# An antibody Fv against an Acidimicrobiia Hpt domain

The target was an Hpt domain-containing protein from an Acidimicrobiia bacterium.

Target sequence: MEPVTTLVFNEESALAVVGGDREFLGTILGIFLEELPKAIETIDSAVANDDDDAVQKAAHKLKGEAGAIGAEAVAVAAKDLNDSARDRNIAAFSDQWAALRAEIERLIPVIQPYTG

Starting Fv: VH: EVQLQESGPSLVKPSQTLSLTCSVTGDSFTIGVWSWIRKFPGNKLEYMGYILILDFTNYHPSLKSRISITRDTSKNQYYLQLNSVTTEDTATYYCARNLGEYWGQGTSVTVSS VL: DIVLTQSPATLSVTPGDSVSLSCRASQSVGTKLHWYQQKSHESPRLLIKYASTLMSGIPSRFSGSGSGTDFTLSINSVETEDFGMYFCQQSKGFPLTFGGGTKLEIK

The two are predicted to dock like this:
Amino acid sequence: MEPVTTLVFNEESALAVVGGDREFLGTILGIFLEELPKAIETIDSAVANDDDDAVQKAAHKLKGEAGAIGAEAVAVAAKDLNDSARDRNIAAFSDQWAALRAEIERLIPVIQPYTG
Amino acid sequence: EVQLQESGPSLVKPSQTLSLTCSVTGDSFTIGVWSWIRKFPGNKLEYMGYILILDFTNYHPSLKSRISITRDTSKNQYYLQLNSVTTEDTATYYCARNLGEYWGQGTSVTVSS
Amino acid sequence: DIVLTQSPATLSVTPGDSVSLSCRASQSVGTKLHWYQQKSHESPRLLIKYASTLMSGIPSRFSGSGSGTDFTLSINSVETEDFGMYFCQQSKGFPLTFGGGTKLEIK
Repeated sequence: MEPVTTLVFNEESALAVVGGDREFLGTILGIFLEELPKAIETIDSAVANDDDDAVQKAAHKLKGEAGAIGAEAVAVAAKDLNDSARDRNIAAFSDQWAALRAEIERLIPVIQPYTG
Repeated sequence: EVQLQESGPSLVKPSQTLSLTCSVTGDSFTIGVWSWIRKFPGNKLEYMGYILILDFTNYHPSLKSRISITRDTSKNQYYLQLNSVTTEDTATYYCARNLGEYWGQGTSVTVSS
Repeated sequence: DIVLTQSPATLSVTPGDSVSLSCRASQSVGTKLHWYQQKSHESPRLLIKYASTLMSGIPSRFSGSGSGTDFTLSINSVETEDFGMYFCQQSKGFPLTFGGGTKLEIK
């Protein structure tokens, strides 16, 4: 059953964060989308440099941001990259970053309609 | 009913750190967007930033180098820390939930020698 | 930053008058424009969200209109409790910004 699996976007969870206010949710998601390119650039650079401290910090931040807005699949993929960085498992970075990028790409069109 | 209450010093010296607390009652603190907003003399309002669940924060770009918003969910509190204050930081500070359906009473802070 | 310009800065009226307060944005905010009232010694109070949606508990003499860059808050037949400051706020882009306010005062 899909509710027991990781969702691209958990609307019910996101609405709960904003007290059921759909227009305010659109504001928050718009802010997230505006800031997302910076997060992507930061992770991409950190992975390219094998910088496990920078990967850990950036993945941890994106995990928290995505979790807060109900972007569960992104949060899980970000957690995987964060955990590998914490454990200094640099060999996993490229594949895990690619998986995280794929979930980010899936997320964008799903939340874009909420922003207006 | 959600209620918010600011607390902290009313007088802070220049170069010090302003620390304020927002205490939240009547709601689960793990839900919502929790903001700090200030009103300067002359009625100018500034949206300083917010914190979400899982410690996501976003800050006004002009404050980003010296602001920190944090929380303690076990106490139903969230906090403002503003470093290196000047007299330009003299304002009434408000905490607010979401679009400001709920505001605290506000706390007047003067930065002066 | 999206700049919101409110006019007039001050509006002096007699109770019973009808008034309109203007808010203009430096770029389009769609309908993501909200109106607040702040009376002396009180916290701001949300009146209108998303240009025209009246909040629960706000008297029907308040209404909002507009989209894009030009917005209006209207008060039909001002009552004595309506005097105070009125602010617009946009939520289209970060940082979230407020207008400079309009003071509604007794003539």

The site was mostly helical, with a hydrophobic patch (Val17, Phe24, Ile28, Ile31, Phe32), a run of mostly small side chains from Gly64 to Ala68, and several acidic residues. Binder residues are marked HC (heavy chain) or LC (light chain) and numbered sequentially along each chain, while unmarked residues belong to the target.

All structures and binding outcomes were computational predictions, not experimental measurements. Each candidate was compared with the parent sequence, the best design up to that point.

## The light chain around Phe24 and Thr27

The first candidate carried LC Y50K. LC Tyr50 lay against Asp21 and Glu23 and hydrogen-bonded to the Phe24 backbone. Our calculations indicated that the swap disfavored complex formation, and it was dropped. No reliable pose emerged. Lysine might seem suited to two acidic neighbors, but its charge probably could not replace the ring and hydroxyl.

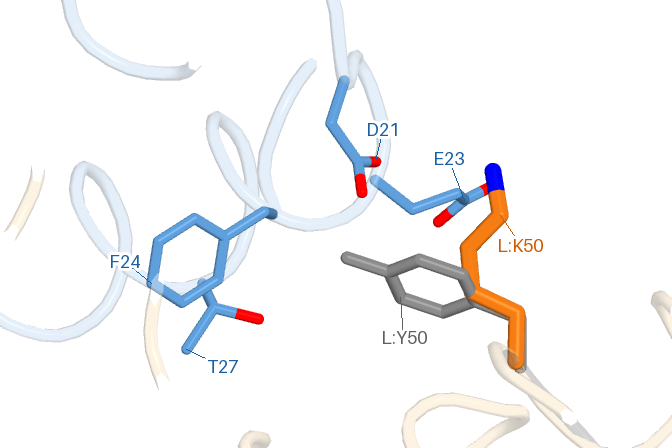
LC Y50K is laid onto the parent's pose near Asp21, Glu23, Phe24 and Thr27, with the old side chain gray, the new one orange and target residues blue. Each close-up shows one of several predicted models, with close polar atoms joined by dashes; only those that persist from model to model count as bonds in the text.

LC S91D replaced a serine that touched Thr27 and hydrogen-bonded to it through both backbone and side chain. In our computational screen, it was predicted to leave binding about unchanged, so serine stayed. Aspartate made the same contacts, suggesting that either small polar residue could serve, and LC Lys32 gained a hydrogen bond to the Glu23 backbone.

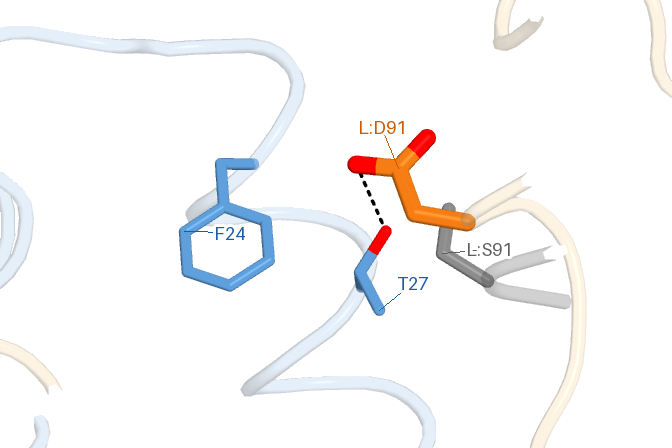
LC S91D is shown beside Phe24 and Thr27.

## The heavy chain from Val17 to Glu35

Next came HC I53P, where isoleucine contacted Val17 and Ala68. The resulting Fv was predicted to be a far tighter binder and became the parent sequence. Proline kept only the Val17 contact, so the contacts did not explain the gain. Its restricted backbone may have steadied the CDR-H2 loop in a shape suited to the site.

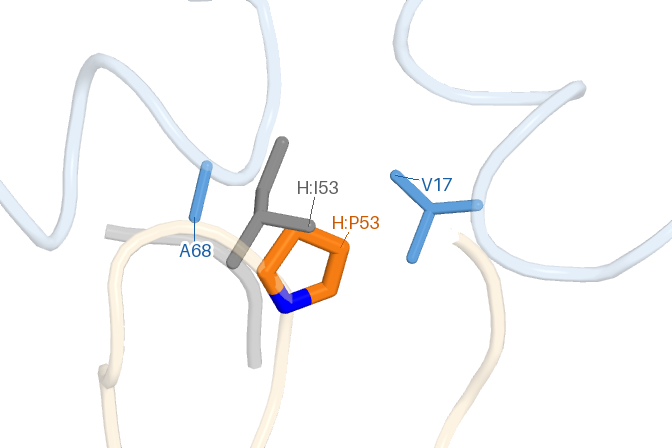
HC I53P is shown with Val17 and Ala68.

HC G32V + L99S altered a glycine that shared a backbone hydrogen bond with Val17 and a leucine that rested on Phe24. Predicted binding deteriorated sharply, and the candidate was discarded. It could not be placed on the target with confidence. Valine may have crowded the close backbone approach, or serine may have left Phe24 poorly covered.

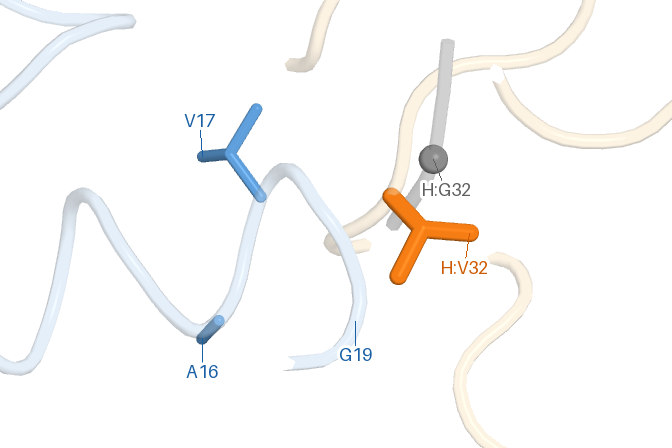
HC G32V is shown near Ala16, Val17 and Gly19.

In the parent, HC Leu54 touched Gly67 and HC Asn58 touched Ile31. When HC L54D + N58K was introduced, modelled binding improved, and both swaps were carried forward. HC Asp54 met Ala68 and hydrogen-bonded to its backbone, while HC Lys58 kept Ile31 and formed a salt bridge with Glu35. Either new polar interaction could have contributed.

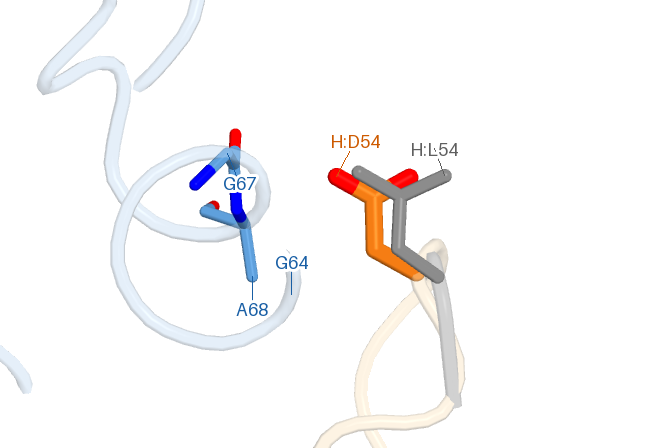
HC L54D is shown with Gly64, Gly67 and Ala68.

## CDR-L3 at the hydrophobic patch

LC L96F enlarged a leucine that only grazed Thr27. Our calculations indicated that it favored complex formation, and it joined the parent sequence. The ring reached both Phe24 and Thr27, probably filling space that leucine had left open. Elsewhere, HC Ile31 gained contact with Ala16 and HC Asn98 with Val18. HC Val33 lost Ile28, and HC Lys64 no longer sat near the like-charged Lys38.

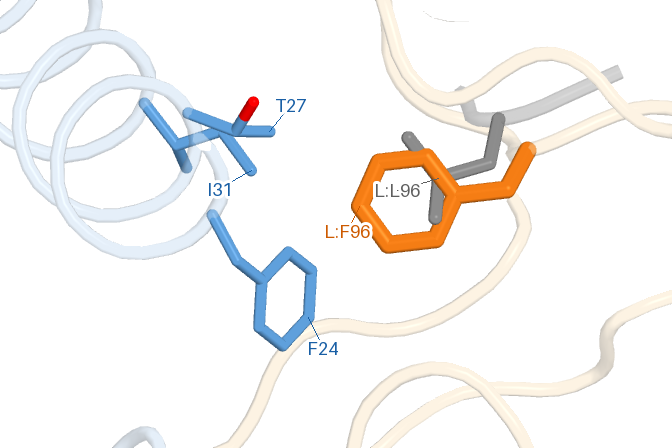
LC L96F is shown with Phe24, Thr27 and Ile31.

## CDR-H2 along the Gly64 helix

HC D54Y + F56Y changed an aspartate that by then lay against Gly64 and a phenylalanine that contacted Glu65. In our screen, the pair was predicted to strengthen binding, and it was adopted. HC Tyr54 spread over Gly64, Gly67 and Ala68. HC Tyr56 contacted Phe32, Glu65, Ala68 and Ile69 and hydrogen-bonded to Glu35. Small residues leave a helix face open to a flat ring, and a hydroxyl suits a carboxylate, so both swaps plausibly helped.

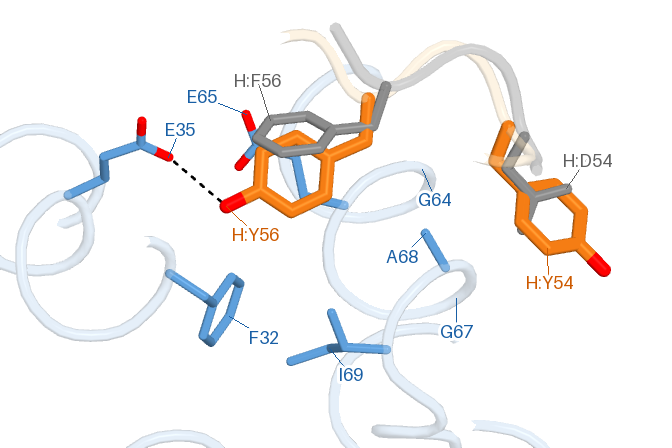
HC D54Y + F56Y is shown with Phe32, Glu35, Gly64, Glu65, Gly67, Ala68 and Ile69.

## Both chains around Val17, Asp21 and Ala68

The next candidate combined HC L52R + LC K49Y. The leucine sat against Ala68, and the lysine formed a salt bridge with Asp21. This Fv was predicted to be a far looser binder and was set aside. It had no dependable pose. Burying arginine among nonpolar residues was a plausible cause, although the removal of the salt bridge could not be separated from it.

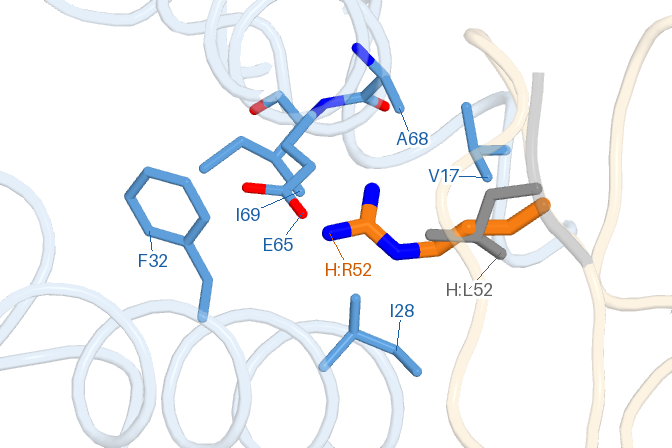
HC L52R is laid onto the parent's pose among Val17, Ile28, Phe32, Glu65, Ala68 and Ile69.

HC N98G + LC K49L removed the same bridging lysine along with an asparagine that brushed Val17, Val18, Gly19 and Phe24. Computed binding remained comparable, and the parent sequence was retained. HC Gly98 barely reached Phe24, LC Leu49 only skimmed Asp21, and HC Gly32 lost its hydrogen bond to Val17. Neither that bond nor the salt bridge appeared essential, unless the swaps offset each other.

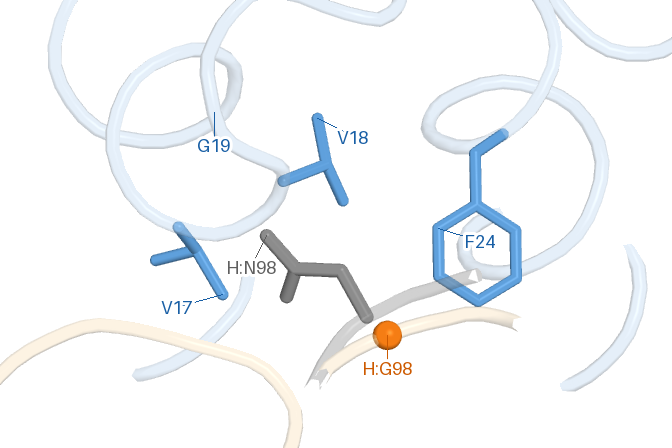
HC N98G is shown near Val17, Val18, Gly19 and Phe24.

HC G32D + Y54F changed the glycine bonded to the Val17 backbone and the tyrosine covering Gly64, Gly67 and Ala68. When the pair was introduced, predicted binding was greatly weakened, and neither swap was kept. The pose was too uncertain to interpret. Phenylalanine preserved the ring, so suspicion fell on HC position 32, where both replacements had now accompanied large losses. A side chain may not fit there, though neither was tested alone.

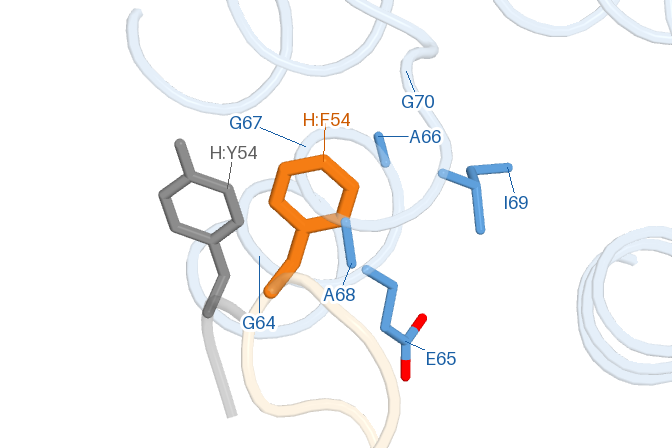
HC Y54F is laid onto the parent's pose beside target residues Gly64 through Gly70.

## The acidic edges

LC Y50M replaced a tyrosine that contacted Asp21 and Glu23 and now hydrogen-bonded to both Asp21 and the Phe24 backbone. Our calculations indicated that it disfavored complex formation, so tyrosine stayed. Methionine retained only Glu23. The hydrogen bonding to Val17 shifted from HC Gly32 to HC Val33 and HC Arg97, and HC Tyr56 lost Ile69. As with lysine, a flexible chain seemed a poor substitute for a hydrogen-bonding ring.

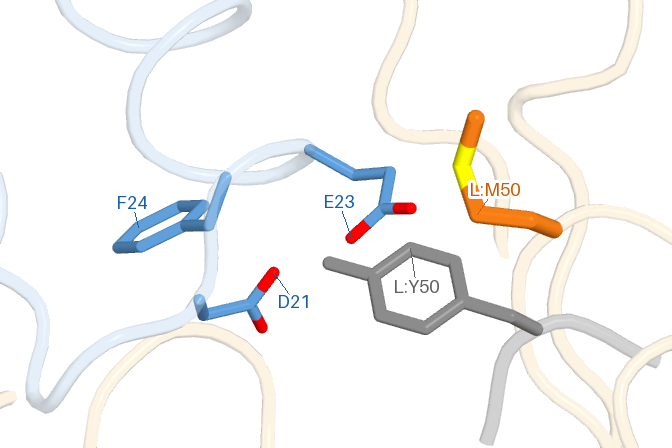
LC Y50M is shown with Asp21, Glu23 and Phe24.

HC K58H exchanged the lysine that touched Ile31 and paired with Glu35. The screen predicted essentially unchanged binding, and lysine was retained. Histidine contacted both residues and hydrogen-bonded to Glu35, suggesting that a polar partner sufficed without a full salt bridge.

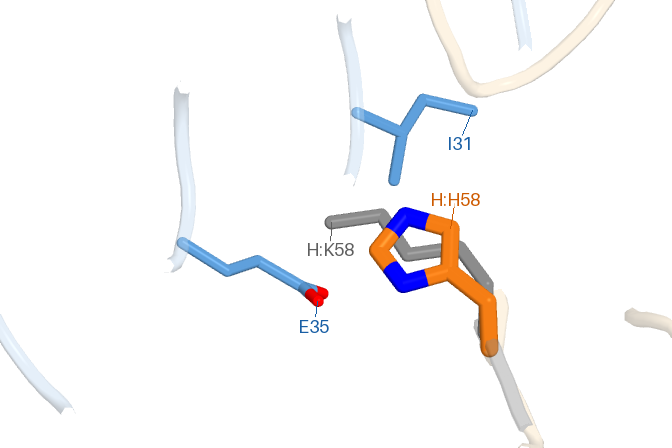
HC K58H is shown with Ile31 and Glu35.

LC T31F altered a threonine with no persistent target contact. The candidate was predicted to bind about as tightly as the parent sequence and was not adopted. Phenylalanine also made no lasting contact, so its bulk probably lay outside the interface.

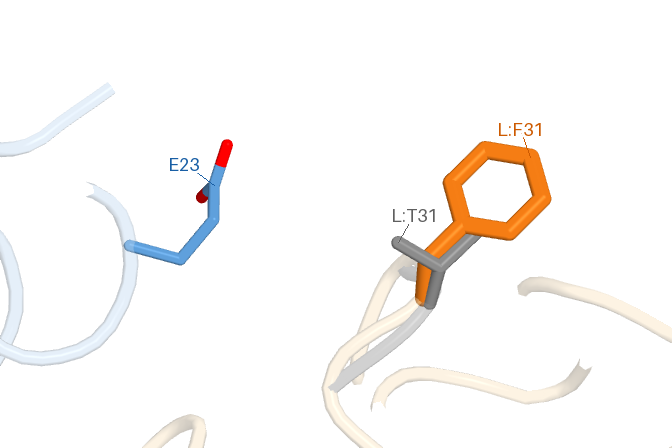
LC T31F is shown near Glu23.

## CDR-H2 around Ala68

HC Y54K replaced the ring lying over Gly64, Gly67 and Ala68. Modelled binding deteriorated, and the swap was rejected. Lysine touched the same three residues, so the identity of the contacts did not account for the loss. A flexible, positively charged chain may have covered this shallow surface less well.

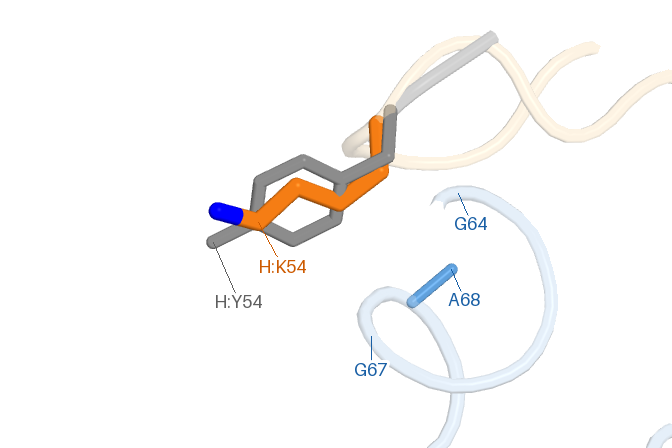
HC Y54K is shown with Gly64, Gly67 and Ala68.

HC L52F + Y56W enlarged the leucine on Ala68 and the tyrosine that contacted Phe32, Glu65, Ala68 and Ile69 and bonded to Glu35. With both introduced, predicted binding was weakened, and the parent sequence stood. HC Phe52 added Val17 and Ile28. HC Trp56 gained Ile28 and Ile31 but lost Ala68 and the Glu35 hydrogen bond. Crowding or the missing bond may have outweighed the wider contact.

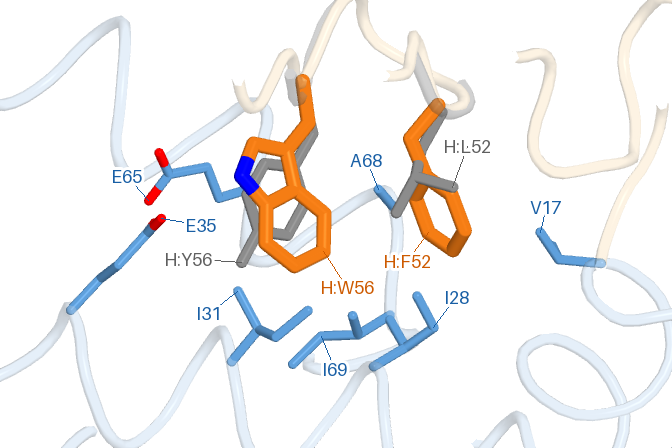
HC L52F + Y56W is shown with Val17, Ile28, Ile31, Glu35, Glu65, Ala68 and Ile69.

HC L52N changed the leucine on Ala68 by itself. Our calculations indicated that it strongly disfavored complex formation, and it was discarded. Asparagine made only glancing contact with Val17 and Ala68, while HC Tyr50 lost Ile31 and HC Tyr56 lost Ala68 and Ile69. Leucine therefore seemed to support the surrounding packing, in a nonpolar space that suited an amide poorly.

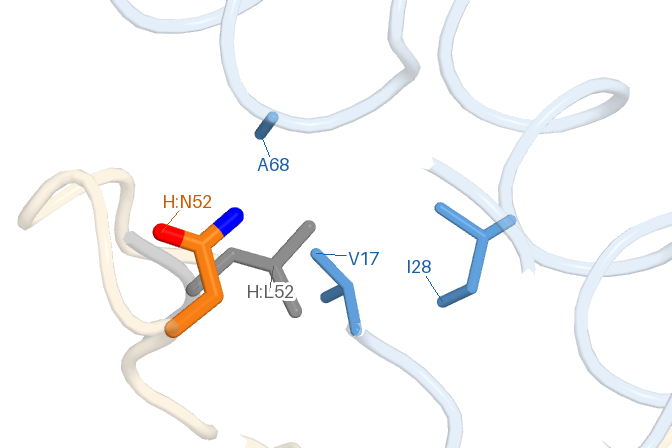
HC L52N is shown with Val17, Ile28 and Ala68.

## CDR-L1 near Glu23

LC T31M again replaced the threonine that lacked a steady contact. In our screen, it was predicted to leave binding about the same, and threonine stayed. Like phenylalanine, methionine found no lasting partner, consistent with a position outside the interface.

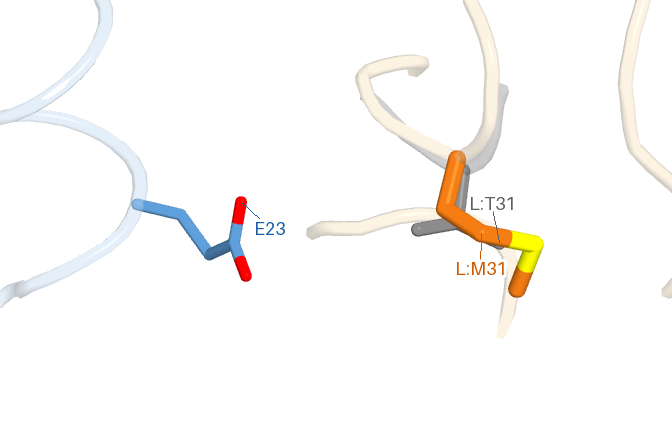
LC T31M is shown near Glu23.

## The complex and its site

The best design carried HC I53P + L54Y + F56Y + N58K and LC L96F. It had a confidently modelled interface and was predicted to bind far better than the starting Fv.

Final Fv: VH: EVQLQESGPSLVKPSQTLSLTCSVTGDSFTIGVWSWIRKFPGNKLEYMGYILPYDYTKYHPSLKSRISITRDTSKNQYYLQLNSVTTEDTATYYCARNLGEYWGQGTSVTVSS VL: DIVLTQSPATLSVTPGDSVSLSCRASQSVGTKLHWYQQKSHESPRLLIKYASTLMSGIPSRFSGSGSGTDFTLSINSVETEDFGMYFCQQSKGFPFTFGGGTKLEIK

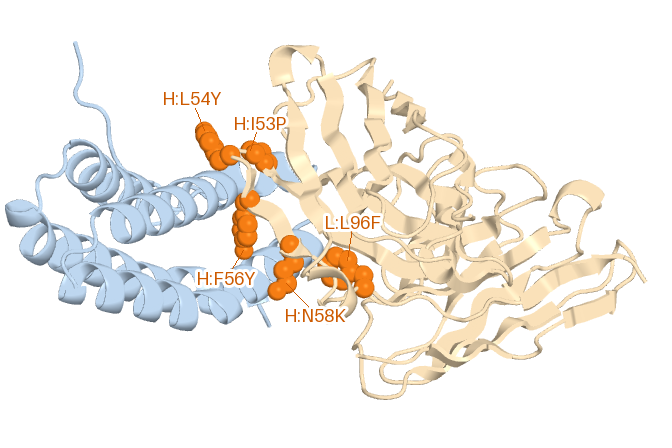
The final complex is shown with the target pale blue, the binder pale orange and side chains that differ from the start as orange spheres.

The predictions favored a CDR-H2 with leucine at HC 52 against Ala68, proline at HC 53 against Val17, and tyrosines at HC 54 and 56 along the Gly64 helix. Glu35 was served by the HC Tyr56 hydroxyl and by lysine or histidine at HC 58. On the light chain, they favored phenylalanine at LC 96 over Phe24, Thr27 and Ile31, and tyrosine at LC 50 beside Asp21 and Glu23. LC 91 accepted serine or aspartate, and added bulk at LC 31 offered nothing.

The predictions argued against asparagine at HC 52, lysine at HC 54, and lysine or methionine at LC 50. With less certainty, because the swaps were paired, they also argued against replacing HC Gly32 or HC Leu99, putting arginine at HC 52, or enlarging HC 52 and 56 together.